# Side-chain choices for an antibody Fv against an EF1B exchange domain

The target was a DPANN-group protein containing the guanine nucleotide exchange domain of translation elongation factor EF1B beta/delta, and the sequence may cover only that domain. The site lay mostly on its beta strands and extended toward the C terminus.

Target sequence: MGMAMAVYRIYPEENADLAQLVDEISKIDKVKSVQREPIAFGLEVIKVGILFDDKKDKPEETEEKIRSLAGVREMESLDVTLIS

Starting Fv: VH: QVQLQESGPGLVKPSETLSLTCTVSGGPVLSDGVAVGWIRQPPGKGLEWIGSINRFRSINYNPSLKSRVTISVDTSKNQFSLKMNSMTAADTAVYYCARFHYEIIDVDTMLITMYAEYWGQGTLVTVSS VL: QSALTQPPSVSGAPGQRVAISCTGSSANIGGGALVHWYQQLPRTAPKLLIYGNDQRASGVPDRFSGSQSGTSASLVITGLQPEDEADYFCQSYDNFFFSVVFGTGTKVTVL

The two are predicted to dock like this:
């Protein structure tokens, strides 16, 4: 069976250092993709892809690691899709 | 060969809820790389995607309709359904059920593609007092 | 994501070439979003014609071809036939709203 990707949008705290937050998120195990994403007038959010084996893994542990980082205000689940 | 058939009422009163069902034959309603959902077309106008659901039960809706739409799947009947609340004359349209192919085309940018591979024949829903 | 813009209509004589544009932006087509095309014959459901910018769906004649360049995509019909008279819609996926977006539609008339 295949690998799946769960995609999230991370809303940073108002004064968070986005470059630092992106770096911290990218170092978490199973995080595959991290991108800054403009949403309005100079405001940015972070789009994150978590890669997991849909039969062996659950993304919830990785979700909690991201949610617990300093500077993360909110975390929104966007999609889950099969890779390949 | 996969086939899709819409069923439900052709007439709905203003402010009431539309309920449509799509029956899938020739294959499972949900499988790898598949999403199912709904598209509508007002008479003489273009196509509008309503929403879809995939085998991970990840559901996405057209942002302009999200507040009043619910899509669900019943795998035991090989069916999926649309409910749309608070219908108005502007919601008069042909409603199509559809089966979509979807995949990630670039993992690094999380870029997804999705297209309707199979369509039902469509059912006209008229909203009239 | 903004709608994908298509000309309202195009026409050609039998045997001629017609092209239908599908204009997006750097945020969608220009950013790598793939474009798909549907043919809708009068009083019928749409059917998939081209997927992934340039791949023909099963049973589609090779006189239909698709391409993408910059922020736009194009559907070309060569050797135009009377049965090609239909509405044509482009479509892509909005990766910000996670939604399917159709173009405005083009009516092809065979003269």
């Amino acid at each position: 069976m295949g690998m799946a990707m769960a995609v999230y949008r991370i809303y940073p705290e108002e004064n968070a250092d986005l470059a630092q937050l992106v770096d911290e998120i990218s170092k978490i195990d199973k995080v595959k993709s991290v991108q800054r994403e403009p949403i309005a007038f100079g405001l940015e959010v972070i789009k994150v892809g978590i890669l997991f084996d849909d039969k062996k893994d659950k993304p919830e542990e990785t979700e909690e690691k991201i949610r617990s980082l300093a500077g993360v205000r909110e975390m929104e689940s966007l999609d889950v899709t099969l890779i390949s | 060969q996969v086939q899709l058939q819409e069923s439900g009422p052709g007439l709905v009163k203003p402010s009431e809820t539309l309920s449509l069902t799509c029956t899938v034959s020739g294959g499972p309603v949900l499988s790898d790389g598949v999403a199912v959902g709904w598209i509508r077309q007002p008479p003489g106008k273009g196509l509008e995607w309503i929403g879809s659901i995939n085998r991970f039960r990840s559901i996405n809706y057209n942002p302009s309709l999200k507040s009043r739409v619910t899509i669900s799947v019943d795998t035991s009947k090989n069916q999926f359904s649309l409910k749309m609340n608070s219908m108005t004359a502007a919601d008069t349209a042909v409603y199509y059920c559809a089966r979509f192919h979807y995949e990630i085309i670039d993992v690094d940018t999380m870029l997804i593609t999705m297209y309707a591979e199979y369509w039902g024949q469509g059912t006209l829903v008229t909203v009239s007092s | 994501q903004s709608a994908l813009t298509q000309p309202p209509s195009v026409s050609g004589a039998p045997g001629q070439r017609v092209a239908i544009s599908c204009t997006g932006s750097s945020a969608n087509i220009g950013g790598g979003a793939l474009v798909h095309w549907y043919q809708q014959l009068p009083r019928t459901a749409p059917k998939l014609l081209i997927y992934g910018n340039d791949q023909r769906a099963s049973g589609v004649p090779d006189r239909f071809s698709g391409s993408q360049s910059g922020t736009s995509a194009s559907l070309v019909i060569t050797g135009l036939q009377p049965e090609d008279e239909a509405d044509y819609f482009c479509q892509s996926y909005d990766n910000f709203f996670f939604s399917v977006v159709f173009g405005t539609g083009t009516k092809v008339t065979v003269l």

All structures were computed, and every verdict on binding is a prediction from a modeled interface rather than a measurement. Binder residues carry H: or L: for the heavy or light chain, target residues have no prefix, and numbering is sequential along each chain. Each variant was made from the parent, meaning the best design up to that point.

## CDR-L3 and CDR-H2

Carrying L:F96D, the binder was predicted to bind less well than the starting design, which remained the parent. The phenylalanine in CDR-L3 had rested against R9, E37 and I39, with a backbone hydrogen bond to R9. The aspartate could not be placed reliably, so lost packing and repulsion from E37 are only plausible explanations.

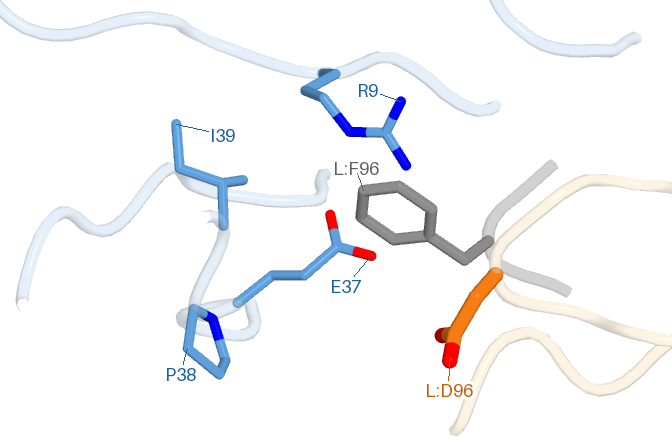
L:F96D beside R9, E37, P38 and I39, with the old side chain gray, the new one orange and target residues blue. Dashes in these pictures mark polar contacts in a single prediction; some don't hold up in repeat predictions, and the text doesn't count them.

Predicted binding after H:S58K was stronger, and this variant became the parent. The CDR-H2 serine had hydrogen bonded to D79 and the V80 backbone, whereas lysine lay along S77, L78 and D79. H:N60 also gained a hydrogen bond to the L78 backbone, and H:I112 met D79. A long, positive side chain probably suited this acidic stretch, although no salt bridge appeared.

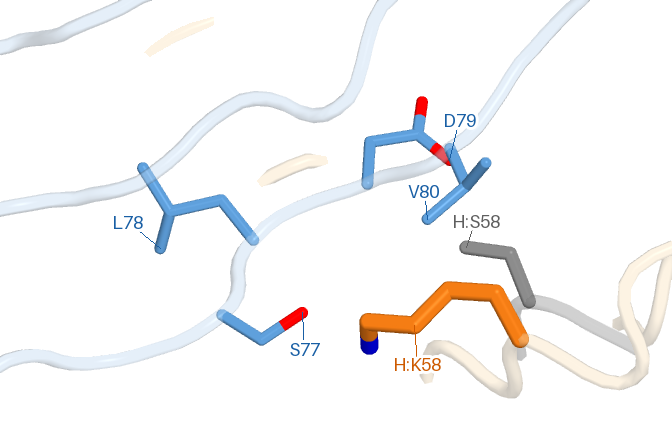
H:S58K with target residues S77 through V80.

The L:F96L variant was computed to be a worse binder than the parent and was dropped. Leucine kept the backbone hydrogen bond to R9 but packed only against E37, giving up the side-chain packing on R9 and I39. Hydrophobic character alone apparently could not replace the breadth of a ring.

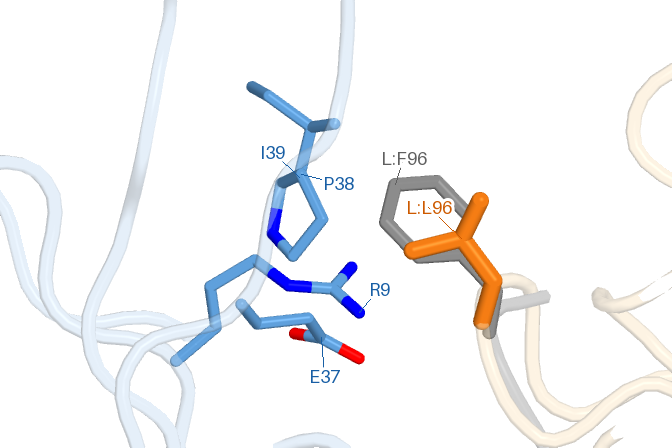
L:F96L beside R9, E37 and I39.

## The C-terminal stretch and the adjoining sheet

Carrying H:G33F and H:I104V, the binder was greatly improved in predicted binding, and both replacements were kept. In CDR-H1, glycine had only grazed L82, while phenylalanine covered L82, I83 and S84. In CDR-H3, valine retained the isoleucine's contacts with M5 and T81, added L82 and I83, and formed a backbone-to-backbone hydrogen bond with L82.

Nearby, H:Y102 gained a backbone hydrogen bond to T81, H:E103 bonded to S84, and H:V107 reached L51. The ring may have filled empty space while the smaller valine let the loop settle closer, but neither replacement was tested alone.

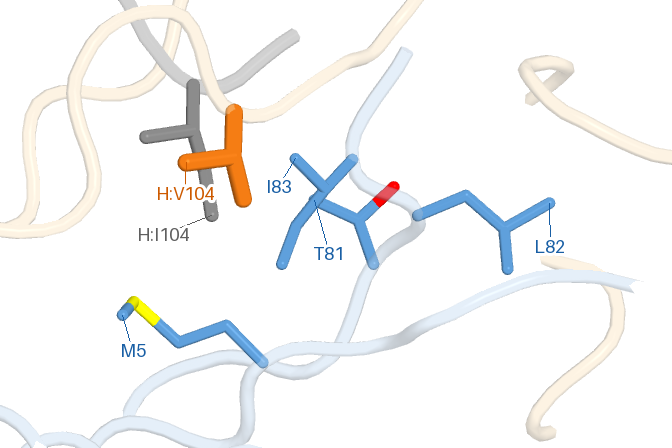
H:I104V with M5, T81, L82 and I83.

Modeled binding after H:F33I was weaker, so phenylalanine stayed. Isoleucine made no lasting contact where the ring had covered L82 through S84, and H:V104 lost its packing against L82. The shorter, branched side chain seemed unable to reach the target's tail.

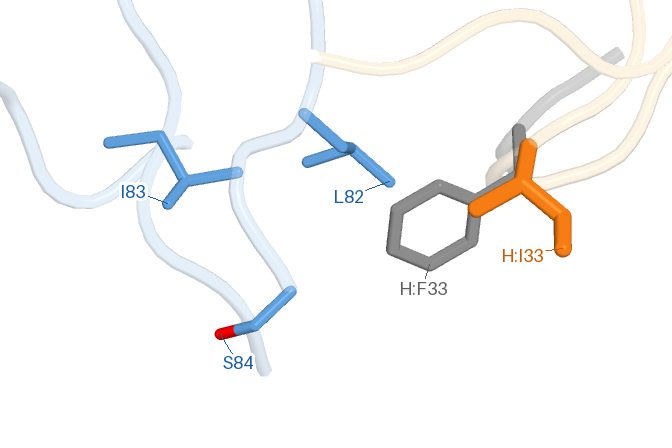
H:F33I next to L82, I83 and S84.

Against this target, the H:M110S variant was predicted to be a far worse binder than the parent. The CDR-H3 methionine had spread across M5, V7, S33, Q35, K47, V48 and G49. Serine touched V7 and hydrogen bonded to S33, probably leaving most of that patch unfilled. H:V107 and H:D108 lost their backbone bonds to S33, and H:V104 its packing on L82. A new salt bridge from H:D108 to K32 did not compensate.

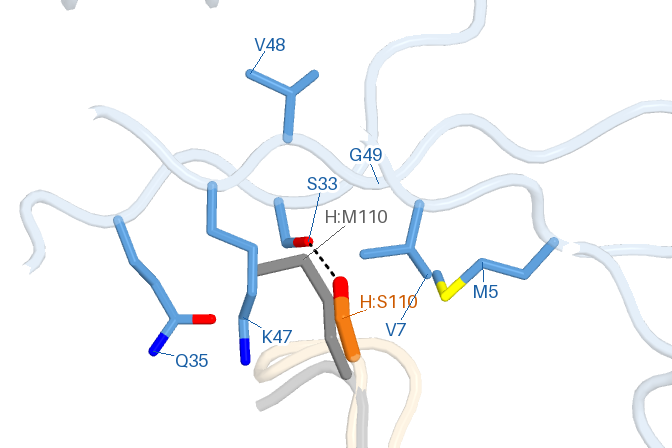
H:M110S among M5, V7, S33, Q35 and K47 through G49.

## Around D79, T81 and the strand bearing S33

With H:Y102F and L:Y93T, the binder was about level with the parent in predicted binding, and neither was kept. Both tyrosines had hydrogen bonded to D79. Phenylalanine retained only packing on T81, and threonine had no persistent contact. Those bonds may have added little net benefit, as often happens when water can serve the same polar groups.

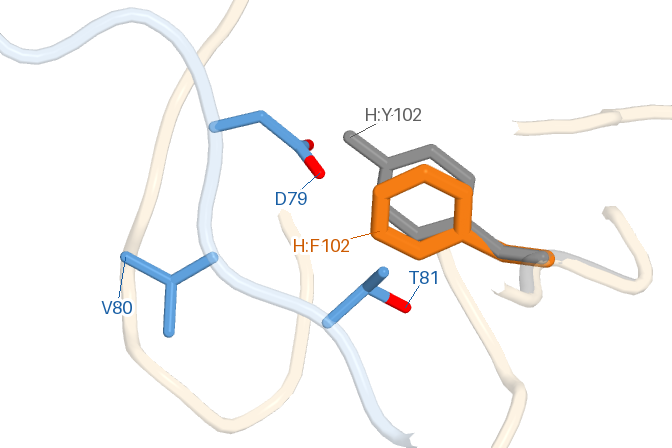
H:Y102F beside D79, V80 and T81.

Computed binding after H:Y102L was also about the same, leaving the parent unchanged. Leucine lay against T81 without the tyrosine's bonds to D79 and T81. H:D108 gained a salt bridge to K32, while H:V107 lost M5 and H:M110 lost V7. An aromatic ring appeared dispensable here.

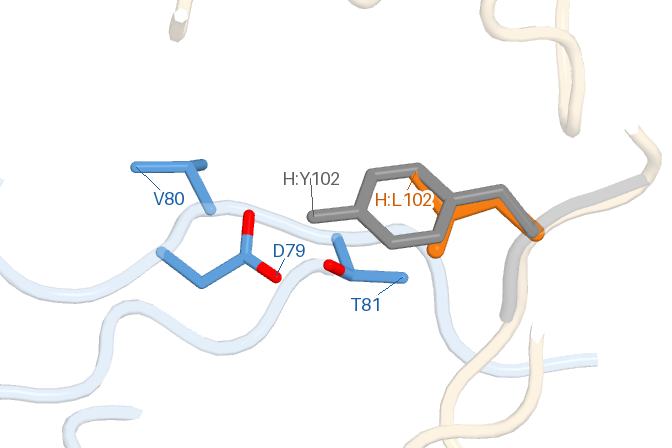
H:Y102L with target residues D79 through T81.

The variant combining H:D108E and L:F96R was expected to bind worse than the parent. Glutamate lost the aspartate's backbone bond to S33 and only skimmed K32, S33 and Q35. Arginine kept the backbone bond to R9 but none of the ring's packing. That loss resembled the earlier leucine result, though either replacement could have contributed.

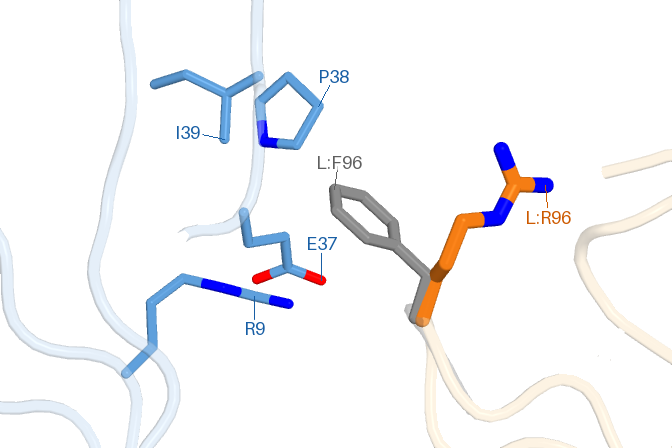
L:F96R near R9, E37 and I39.

Carrying H:V104T and H:D108Y, the binder was essentially unchanged in modeled binding, and the parent stood. Threonine, similar in shape to valine, kept the L82 backbone bond and I83 contact but traded the other packing for a hydrogen bond to T81. Tyrosine leaned on K32 and made backbone bonds to S33 and Q35, while H:Y102 lost its backbone bond to T81. Gains and losses may have canceled.

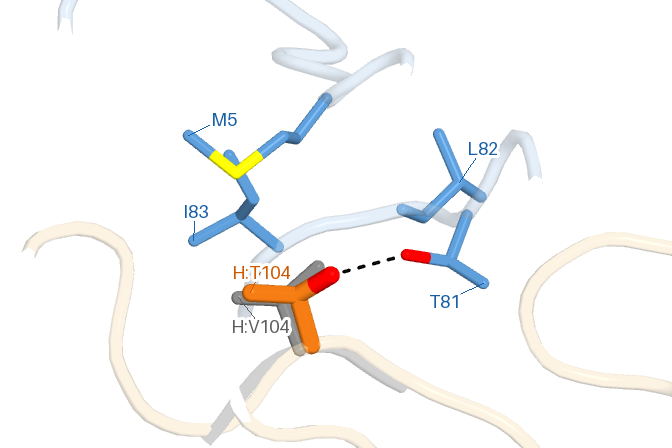
H:V104T with M5, T81, L82 and I83.

## Heavy-chain loops along the C-terminal strand

Predicted binding after H:F33Y was about the same, and phenylalanine was retained. Tyrosine still covered L82 and I83 and added a hydrogen bond to the I83 backbone, but its packing on S84 and the H:E103 bond to S84 disappeared. Together with the isoleucine result, this suggested that the ring mattered more than the hydroxyl.

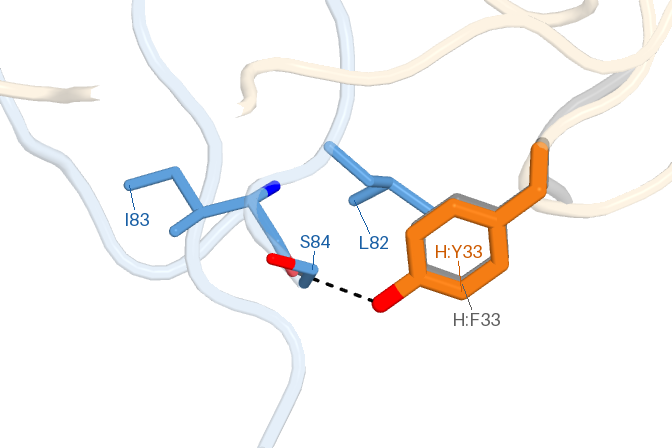
H:F33Y beside L82, I83 and S84.

The H:N54R plus L:F96I variant was modeled as a far worse binder than the parent. Arginine formed a salt bridge with D79 in place of the asparagine's hydrogen bond to the V80 backbone, and H:F56 packing and the H:Y102 backbone bond at T81 were lost. Isoleucine merely brushed R9 and E37, without the backbone bond to R9. Both regions were disturbed, so the blame could not be divided.

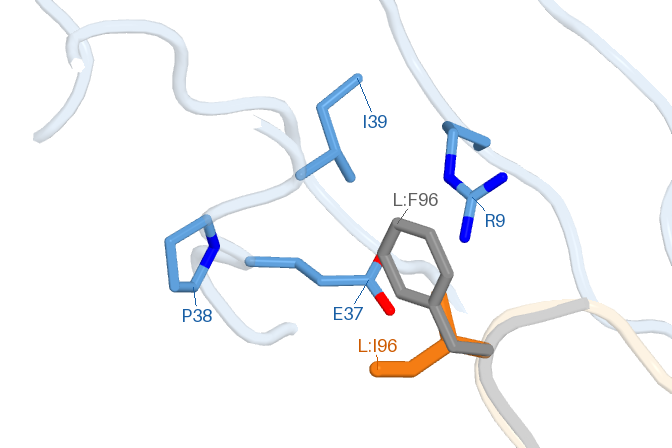
L:F96I next to R9, E37 and I39.

Carrying H:D32Y, the binder was impaired in predicted binding relative to the parent. This CDR-H1 position touched L82 before and after, and tyrosine added a hydrogen bond to K55. H:D108 lost its backbone bond to S33, but the local contacts did not explain the decline.

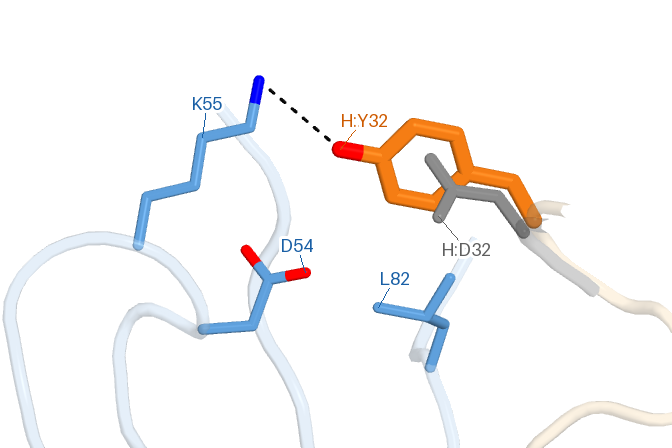
H:D32Y with D54, K55 and L82.

Computed binding after H:Y102H was stronger, making this the new parent. Histidine preserved the hydrogen bond to D79 and both the backbone bond and packing at T81, while no longer packing on D79. H:F56 reached F52 and H:D108 paired with K32, although H:I112 lost T81 and L:F98 lost V7. Since phenylalanine and leucine had appeared in neutral variants, the advantage may have come from keeping the polar contacts with a smaller ring.

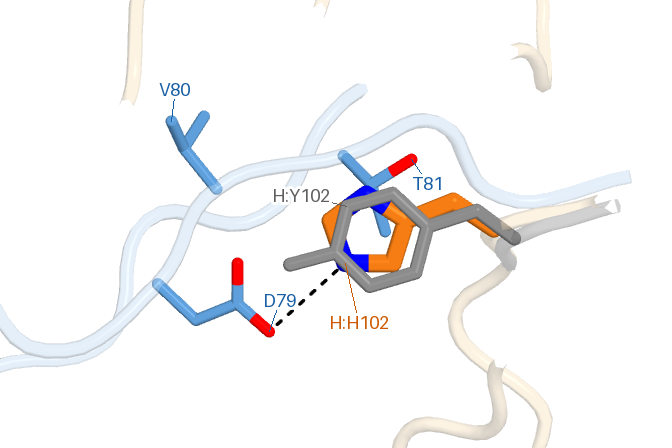
H:Y102H beside D79, V80 and T81.

## The sheet face and its rim

The variant with H:M110I and L:F96I was predicted to be a worse binder than the parent. At H:110, isoleucine kept much of the methionine's patch but missed Q35 and G49. At L:96, only the backbone bond to R9 survived. Branched side chains may have covered both surfaces less well, though their effects were not separated.

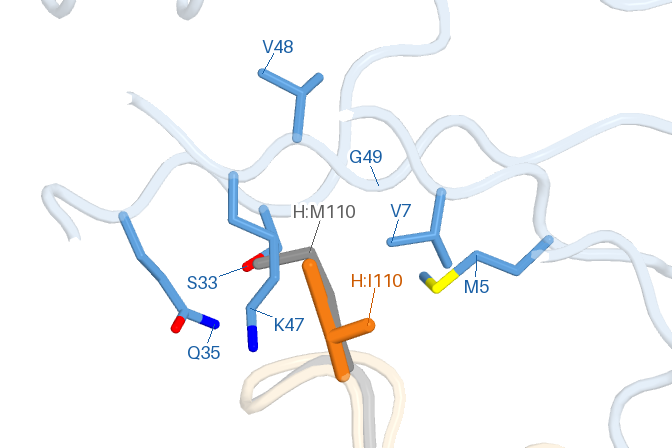
H:M110I among M5, V7, S33, Q35 and K47 through G49.

Carrying H:R55G, the binder was about unchanged in expected binding, and the parent was kept. The CDR-H2 arginine's salt bridge with D54 vanished, and glycine made no stable contact in its place. That charge pair apparently contributed little.

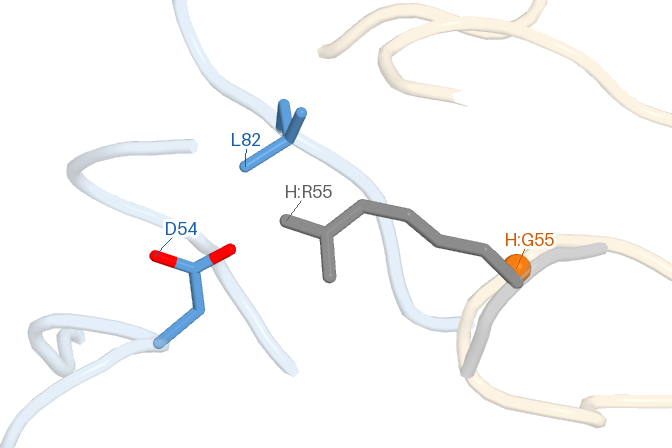
H:R55G near D54 and L82.

Modeled binding after H:V107I with L:F96W was about the same, so neither was adopted. Isoleucine kept the valine's contacts with M5, K32, I83 and S33 but not L51. Tryptophan reproduced the phenylalanine's contacts with R9, E37 and I39, consistent with a preference for an aromatic face there.

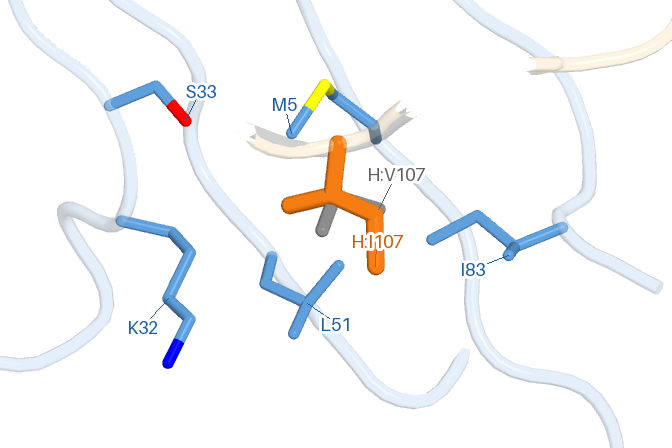
H:V107I with M5, K32, S33, L51 and I83.

## The interface as a whole

The best design carried H:G33F, H:S58K, H:Y102H and H:I104V. It was predicted to bind far better than the start, with a confidently modeled interface.

Final Fv: VH: QVQLQESGPGLVKPSETLSLTCTVSGGPVLSDFVAVGWIRQPPGKGLEWIGSINRFRKINYNPSLKSRVTISVDTSKNQFSLKMNSMTAADTAVYYCARFHHEVIDVDTMLITMYAEYWGQGTLVTVSS VL: QSALTQPPSVSGAPGQRVAISCTGSSANIGGGALVHWYQQLPRTAPKLLIYGNDQRASGVPDRFSGSQSGTSASLVITGLQPEDEADYFCQSYDNFFFSVVFGTGTKVTVL

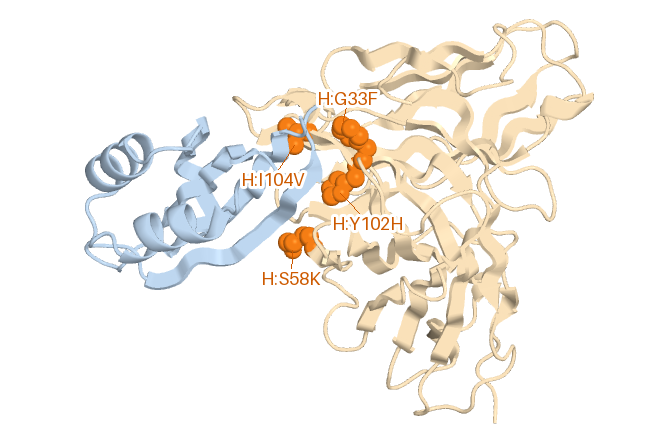
The final complex, with the target pale blue, the binder pale orange and side chains that differ from the start as orange spheres.

The predictions favored broad packing at three places: an aromatic ring at H:33 over the target's tail, methionine at H:110 across the sheet, and an aromatic ring at L:96 against R9, E37 and I39. Along the C-terminal strand, they favored lysine at H:58 and histidine at H:102. A compact, branched residue at H:104 accompanied backbone pairing with L82, though it was only tested alongside other replacements.

The predictions disfavored serine at H:110, isoleucine at H:33, tyrosine at H:32 and every variant with a nonaromatic residue at L:96. An added salt bridge or hydrogen bond was no reliable sign of improvement, so the models favored preserving surface coverage and backbone contacts before adding charge pairs.